Student: What is the target?

Tutor: A bacterial protein of the DUF1108 family, or possibly one domain of it.

Student: I have its sequence as MYYKTDDVCQKIINVDGFDFRLRVKKRAYSVEIVVLDHEGNSIDGILVSDENDLYTALDILKQSIYEWIGY

The starting antibody Fv is VH: EVQLQQSGPELVKPGASVKMSCKASGYTFDDDIMHWVKQKPGQGLEWIGFIMLEDGVQKYNEKFKGKATLTSDKSSSTAYMELSSLTSKDSAVYYCARDDYTEAGMDYWGQGTTLTVSS VL: DVLMTQTPLSLPVSLGDQASISCRSSQSLLNNDGYNVLEWYLQKPGQSPKLLIYKGSDRASGVPDRFSGSGSGTDFTLKISRVEAEDLGVYYCFQRRYQPKTFGGGTKLEIK

Here is the predicted structure of the unmutated complex.
Amino acid sequence: MYYKTDDVCQKIINVDGFDFRLRVKKRAYSVEIVVLDHEGNSIDGILVSDENDLYTALDILKQSIYEWIGY
Amino acid sequence: EVQLQQSGPELVKPGASVKMSCKASGYTFDDDIMHWVKQKPGQGLEWIGFIMLEDGVQKYNEKFKGKATLTSDKSSSTAYMELSSLTSKDSAVYYCARDDYTEAGMDYWGQGTTLTVSS
Amino acid sequence: DVLMTQTPLSLPVSLGDQASISCRSSQSLLNNDGYNVLEWYLQKPGQSPKLLIYKGSDRASGVPDRFSGSGSGTDFTLKISRVEAEDLGVYYCFQRRYQPKTFGGGTKLEIK
């Protein structure tokens, strides 16, 4: 066991005027990051090794957000 | 007890598609990640990708994009992998493996599904 | 892709010997939290792989203490202090720090 089982947080991010939910879940051995639309539908996600990789993960996920918007 | 039961062996012709399953039991199938791994006869292991079971989000090894499609069904506690446009190079044993967020690594593996692609 | 190089490819031993298996990665597996994102798996003949070691050095549940993992960054070692018959099979290292996740080529532990 690496950490507590219920270590999830969400925050709203705004990309180009659209709100999205960013759900960050600490897993025992990785960090799960999922982007959701305003209705709670999953757009994309990624697994990284730690929370300090979050900025890199957001850059990757923003490509999927732009595609969802219609760019 | 945690078990991952994979579907039985498949014998298919080149050009066809196959969909294999991995049914979970003995735990709550909710926010685990399911990995898929390929092993050609007499060779090593190759990571295909994973699916986040809660959300249906998939990530793939680039080598398998367009070849493999990962899906899941929470109501049946089953993960699926579809392989398309089959060739003899796809003949292998395919494993599903659980990545539970409270445990380390891929702690439970299915027994494997043998795929043979033959004309 | 992170290249995972295992040596030796085959390791013949007598029962009771110490065995040592090496895994080297083309990029550092030490993450920003200070642990190595490296696992060891054993695949016994006719079986699915089984997790032995995670974080480079931590034993998985139920794994005997004769198995130990060491190393950091790019160089890792799995040691078996006294080889038993049930330890025979192919050992794989696996990195999950970088996409795609990659296995080493395997090391076959077999009777001399």

Where is the site?

Tutor: It spans strand and loop residues from R23 to L36 and S42 to D50, plus K4 and the helical E51 to D53. Numbering is sequential along each chain, and binder positions carry VH or VL. All structures and binding changes here are computational predictions, not observations.

Student: Does VH G105V with VL E39M enhance binding?

Tutor: The start, our first reference, has no reliable pose, so the old residues have no assignable contacts. Predicted binding is about unaltered. The pose stays uncertain, and neither change is kept.

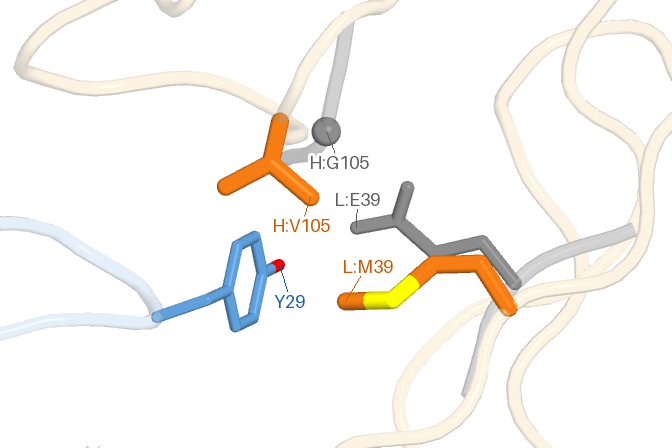
VH G105V and VL E39M with target Y29, old side chains in gray, new in orange and target residues in blue. Only one of the repeated predictions is pictured each time, with dashes for its possible hydrogen bonds; the text follows the consensus of the predictions, so the two can differ.

Student: Do VH Y101T and T102Y, in CDR-H3, raise, lower or preserve binding?

Tutor: Their old contacts are likewise unknown. They roughly preserve predicted binding. VH T101 hydrogen-bonds to target R27 and the A28 backbone, and VH Y102 grazes A28, but the start remains the reference.

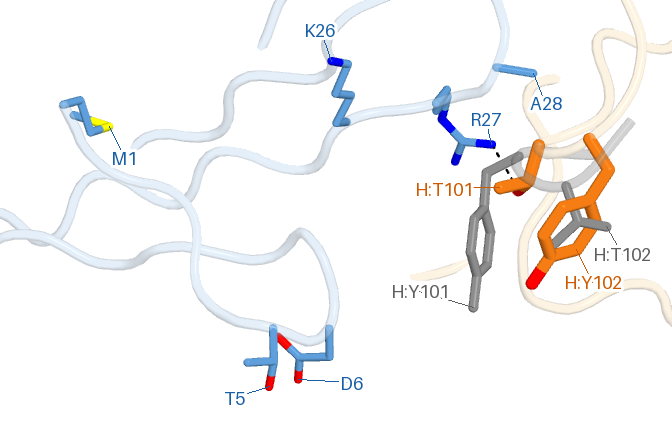
VH Y101T and T102Y with target K26, R27 and A28.

Student: Is VH D55Y with Y101E and A104D worth synthesizing for tighter binding?

Tutor: Again there are no starting contacts to compare. Likely yes: predicted binding improves, making this the reference. In CDR-H2, VH Y55 hydrogen-bonds to target R23 and lies against V34. VH E101 forms a salt bridge with K25, and VH D104 rests on Y29. Acids plausibly suit this basic stretch, though the credit cannot be divided.

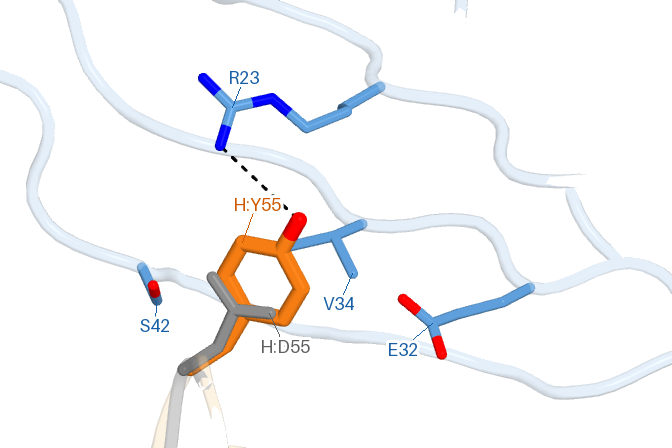
VH D55Y with target R23, E32, V34 and S42.

Student: Does binding rise after VL N32S, in CDR-L1?

Tutor: The asparagine leans on target N52, and its backbone hydrogen-bonds to D50. Predicted binding stays about flat. Serine adds a hydrogen bond to D50, but VL D33 now sits near the like-charged E51, perhaps offsetting it. The reference stands.

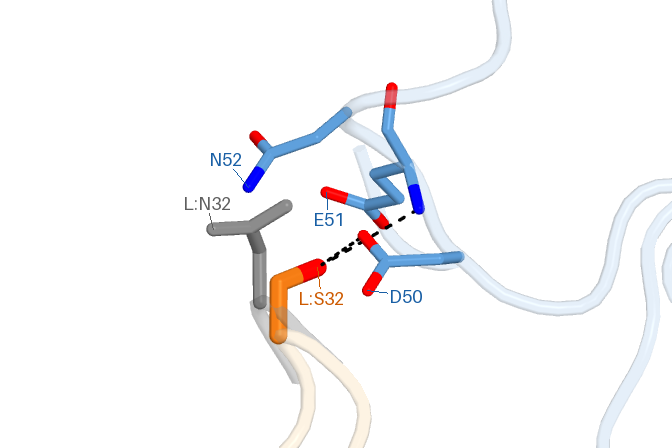
VL N32S with target D50, E51 and N52.

Student: Does VH F50W enhance binding?

Tutor: This CDR-H2 phenylalanine sits on target L47. Yes, predicted binding strengthens, and this becomes the reference. Tryptophan covers both I46 and L47, so its larger ring probably buries more hydrophobic strand surface. Elsewhere some contacts go and others appear, including a salt bridge from VH D31 to K25.

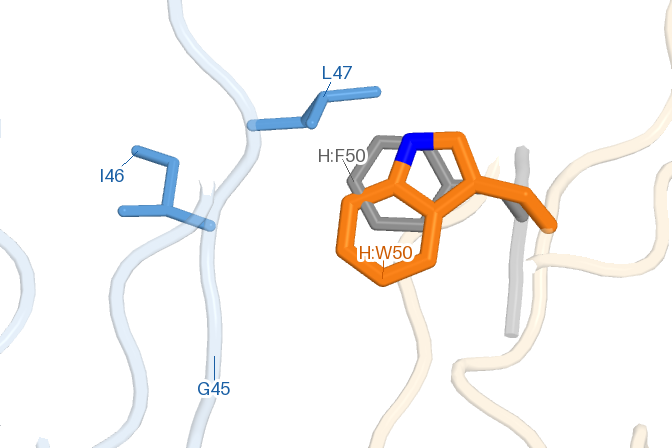
VH F50W with target G45, I46 and L47.

Student: Which way do VH K59F and VL D33E move binding?

Tutor: The lysine pairs with target D44 and hydrogen-bonds to the G45 backbone, while the aspartate only brushes K26 and D50. They lower predicted binding sharply, and both are dropped. The pose is no longer reliable. Phenylalanine cannot replace the lysine's polar bonds, a plausible cause, but neither change is isolated.

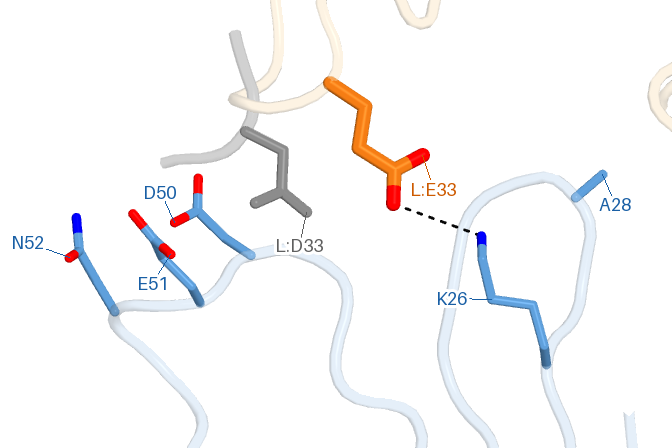
VL D33E with target K26, D50 and E51.

Student: Is VH E101Y worth making?

Tutor: The glutamate forms a salt bridge with target K25, lies along R27 and bonds backbone to backbone with A28. No, it is predicted to bind worse, so glutamate stays. Tyrosine keeps the packing and backbone bond but loses the salt bridge. Charge seems to matter here, and a new bridge from VL R97 to D50 does not compensate.

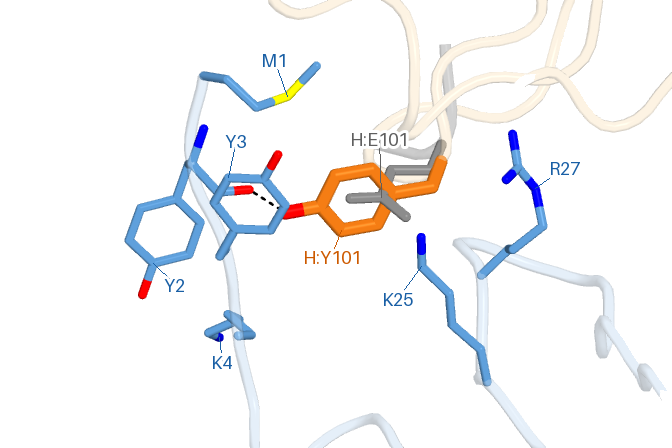
VH E101Y with target K4, K25 and R27.

Student: Determine whether binding rises after VL R97G.

Tutor: This CDR-L3 arginine only skims target S49. Predicted binding falls steeply, so arginine stays. Glycine skims S49 too, leaving the drop unexplained by contacts. Lost positive charge near D50 and D53, or a floppier loop, might be responsible.

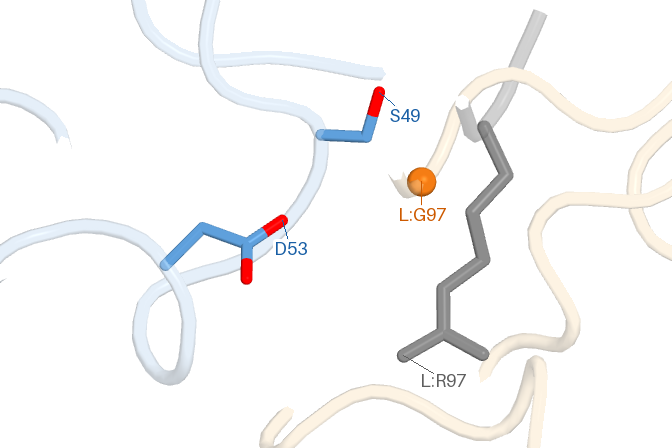
VL R97G with target S49 and D53.

Student: Does VH Y55L enhance binding?

Tutor: The tyrosine hydrogen-bonds to target R23 and packs against R23, V34 and L36, with its backbone bonded to S42. No, predicted binding is much reduced, and the reference holds. Leucine retains only V34 and the backbone bond, and neighbouring CDR-H2 contacts also go. The position appears to need tyrosine's reach and hydroxyl, beyond simple hydrophobicity.

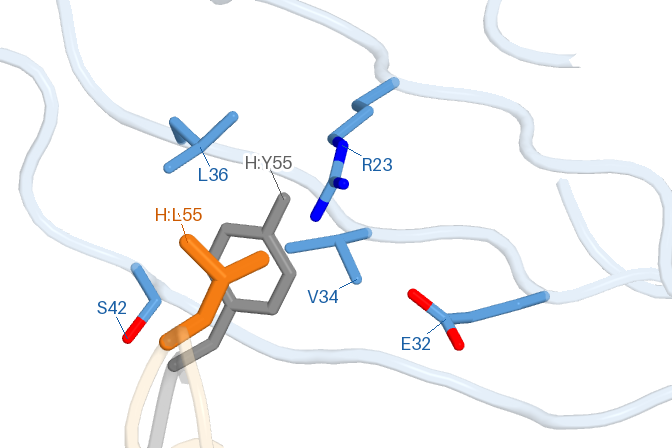
VH Y55L with target R23, V34, L36 and S42.

Student: Do VH Q58D and VL N31F raise, lower or preserve it?

Tutor: The glutamine hardly reaches target D44, and the asparagine hydrogen-bonds to the S49 backbone. They lower predicted binding and are discarded. VH D58 makes no lasting contact, VL F31 trades the hydrogen bond for packing on S49 and D50, and VH W50 loses I46. The missing bond or an extra acid near D44 could be the cause.

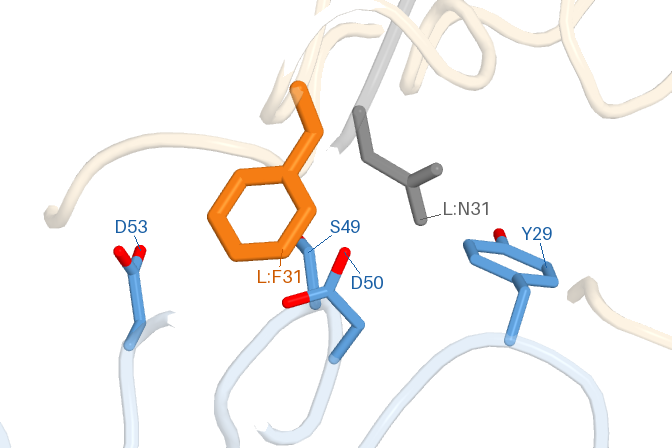
VL N31F with target Y29, S49, D50 and D53.

Student: Is VL N32S worth synthesizing now that VH W50 is present?

Tutor: Here the asparagine rests on target D50 and bonds to it through its backbone. Likely yes: predicted binding improves, giving a new reference. Serine again adds a hydrogen bond to D50, and VL D33 again nears E51. This time VL R97 also settles on D50 and VH K59 on I46, so the benefit seems to depend on the surrounding interface.

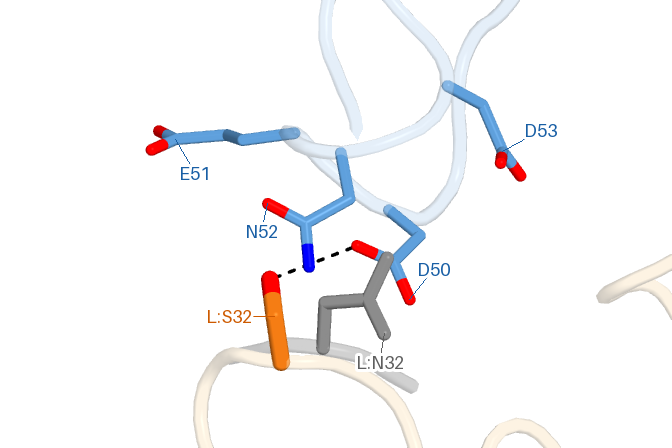
VL N32S with target D50, E51, N52 and D53.

Student: Does binding rise after VH E103I with VL K101Y?

Tutor: The glutamate grazes target A28 and Y29, and the lysine has no persistent contact. Yes, predicted binding rises, and both enter the reference. The isoleucine is just as peripheral, and the tyrosine only brushes L47. VL R97 gains a salt bridge with D53, so the effect may be indirect, and neither change can be credited alone.

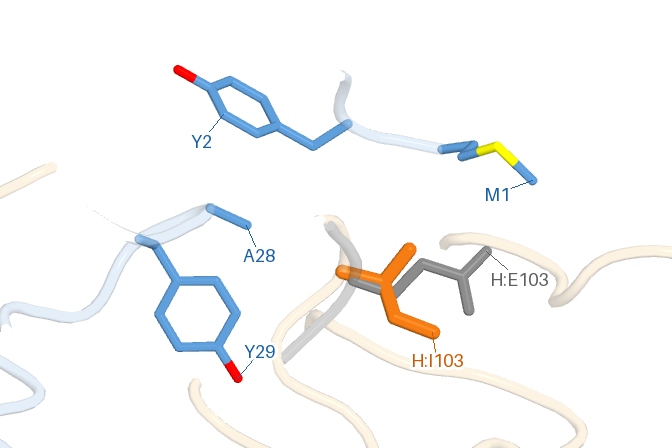
VH E103I with target Y2, A28 and Y29.

Student: Do VH D30T, VH M52I and VL Y35N together enhance binding?

Tutor: The aspartate makes no stable contact, the methionine spans target E32, V34, G45 and I46, and the tyrosine packs against Y29. No, predicted binding is essentially unaltered, so none is kept. VH T30 stays unengaged, VH I52 retains only E32, and VL N35 hardly meets Y29, while VH I33 gains R27. The lost packing may be dispensable or offset.

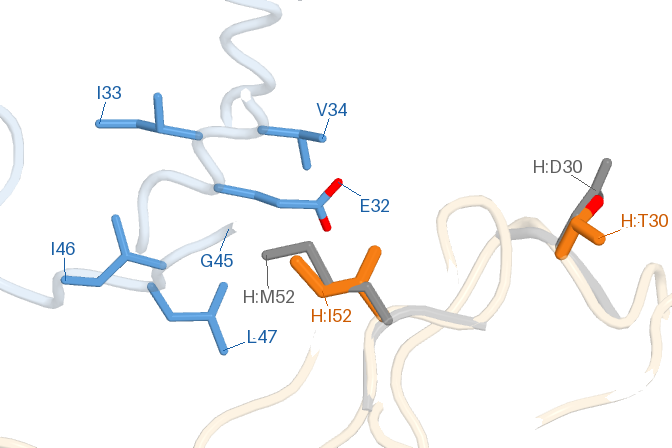
VH M52I and D30T with target E32, V34, G45 and I46.

Student: Indicate what VH W50F, VH E101Y and VL S32N do to binding.

Tutor: The tryptophan covers target I46 and L47, the glutamate pairs with K25, and the serine hydrogen-bonds to D50. These reversions lower predicted binding greatly, and the reference stands. The I46 contact, the salt bridge and the hydrogen bonds to D50 all vanish, consistent with the earlier single changes at these positions.

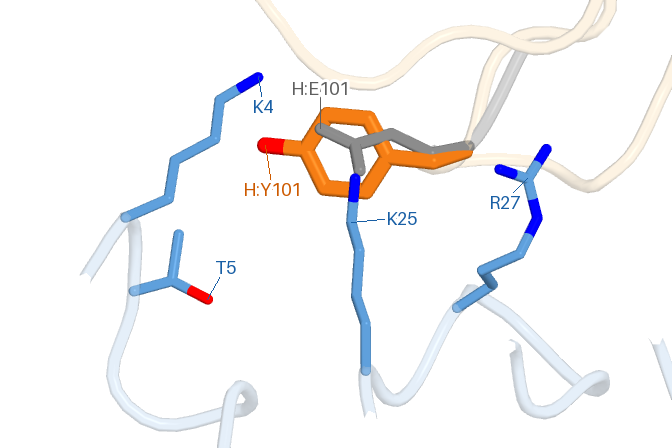
VH E101Y with target K4, K25 and R27.

Student: Is VL R96A worth making?

Tutor: This arginine lightly touches target Y29 and S49. Probably not; predicted binding looks unchanged, so it is not adopted. Alanine still brushes S49, and VL E39 gains a hydrogen bond to Y29. This side chain seems to matter far less than neighbouring VL R97.

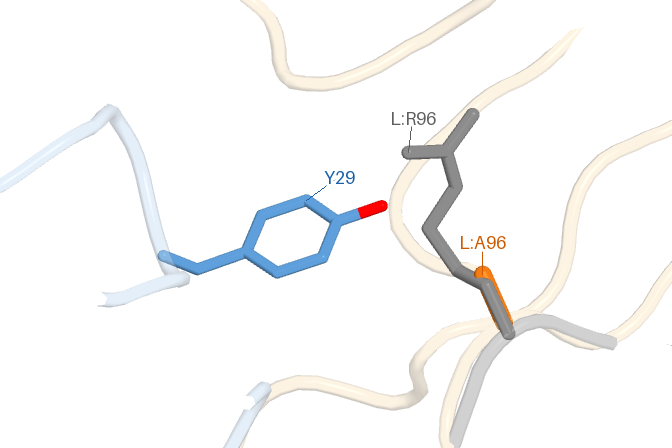
VL R96A with target Y29.

Student: Which design is best overall?

Tutor: The one with VH F50W, D55Y, Y101E, E103I and A104D, plus VL N32S and K101Y. It has a confidently modelled interface and is predicted to bind far better than the start.

Its sequences are VH: EVQLQQSGPELVKPGASVKMSCKASGYTFDDDIMHWVKQKPGQGLEWIGWIMLEYGVQKYNEKFKGKATLTSDKSSSTAYMELSSLTSKDSAVYYCARDDETIDGMDYWGQGTTLTVSS VL: DVLMTQTPLSLPVSLGDQASISCRSSQSLLNSDGYNVLEWYLQKPGQSPKLLIYKGSDRASGVPDRFSGSGSGTDFTLKISRVEAEDLGVYYCFQRRYQPYTFGGGTKLEIK

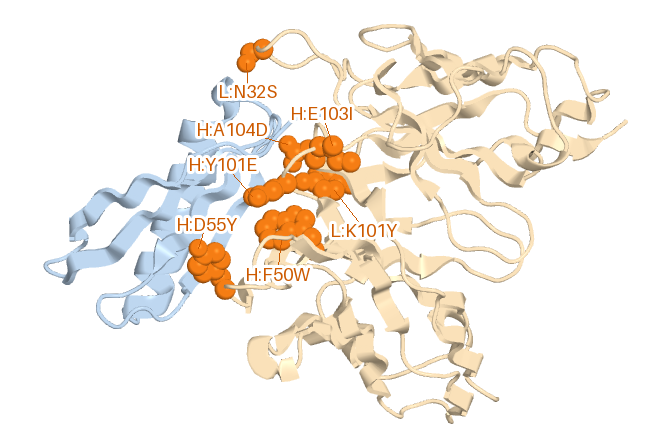
The whole final complex, with the target pale blue, the binder pale orange and side chains that differ from the start as orange spheres.

Student: So what does this target want from a binder?

Tutor: The predictions favor acids facing its basic stretch: VH E101 at K25, and VH D99 and D104 at R27, though those last two are not varied alone. They favor large aromatics on the strands, with VH W50 over I46 and L47, and VH Y55 reaching R23, V34 and L36. The target's acids are met by positive charge, VH K59 at D44 and VL R97 at D50 and D53, while small polar VL N31 and S32 hydrogen-bond to S49 and D50.

They disfavor shrinking those aromatics, replacing VH E101 with tyrosine or VL R97 with glycine. Phenylalanine at VH 59 or VL 31 also looks risky, although each comes only with a partner change.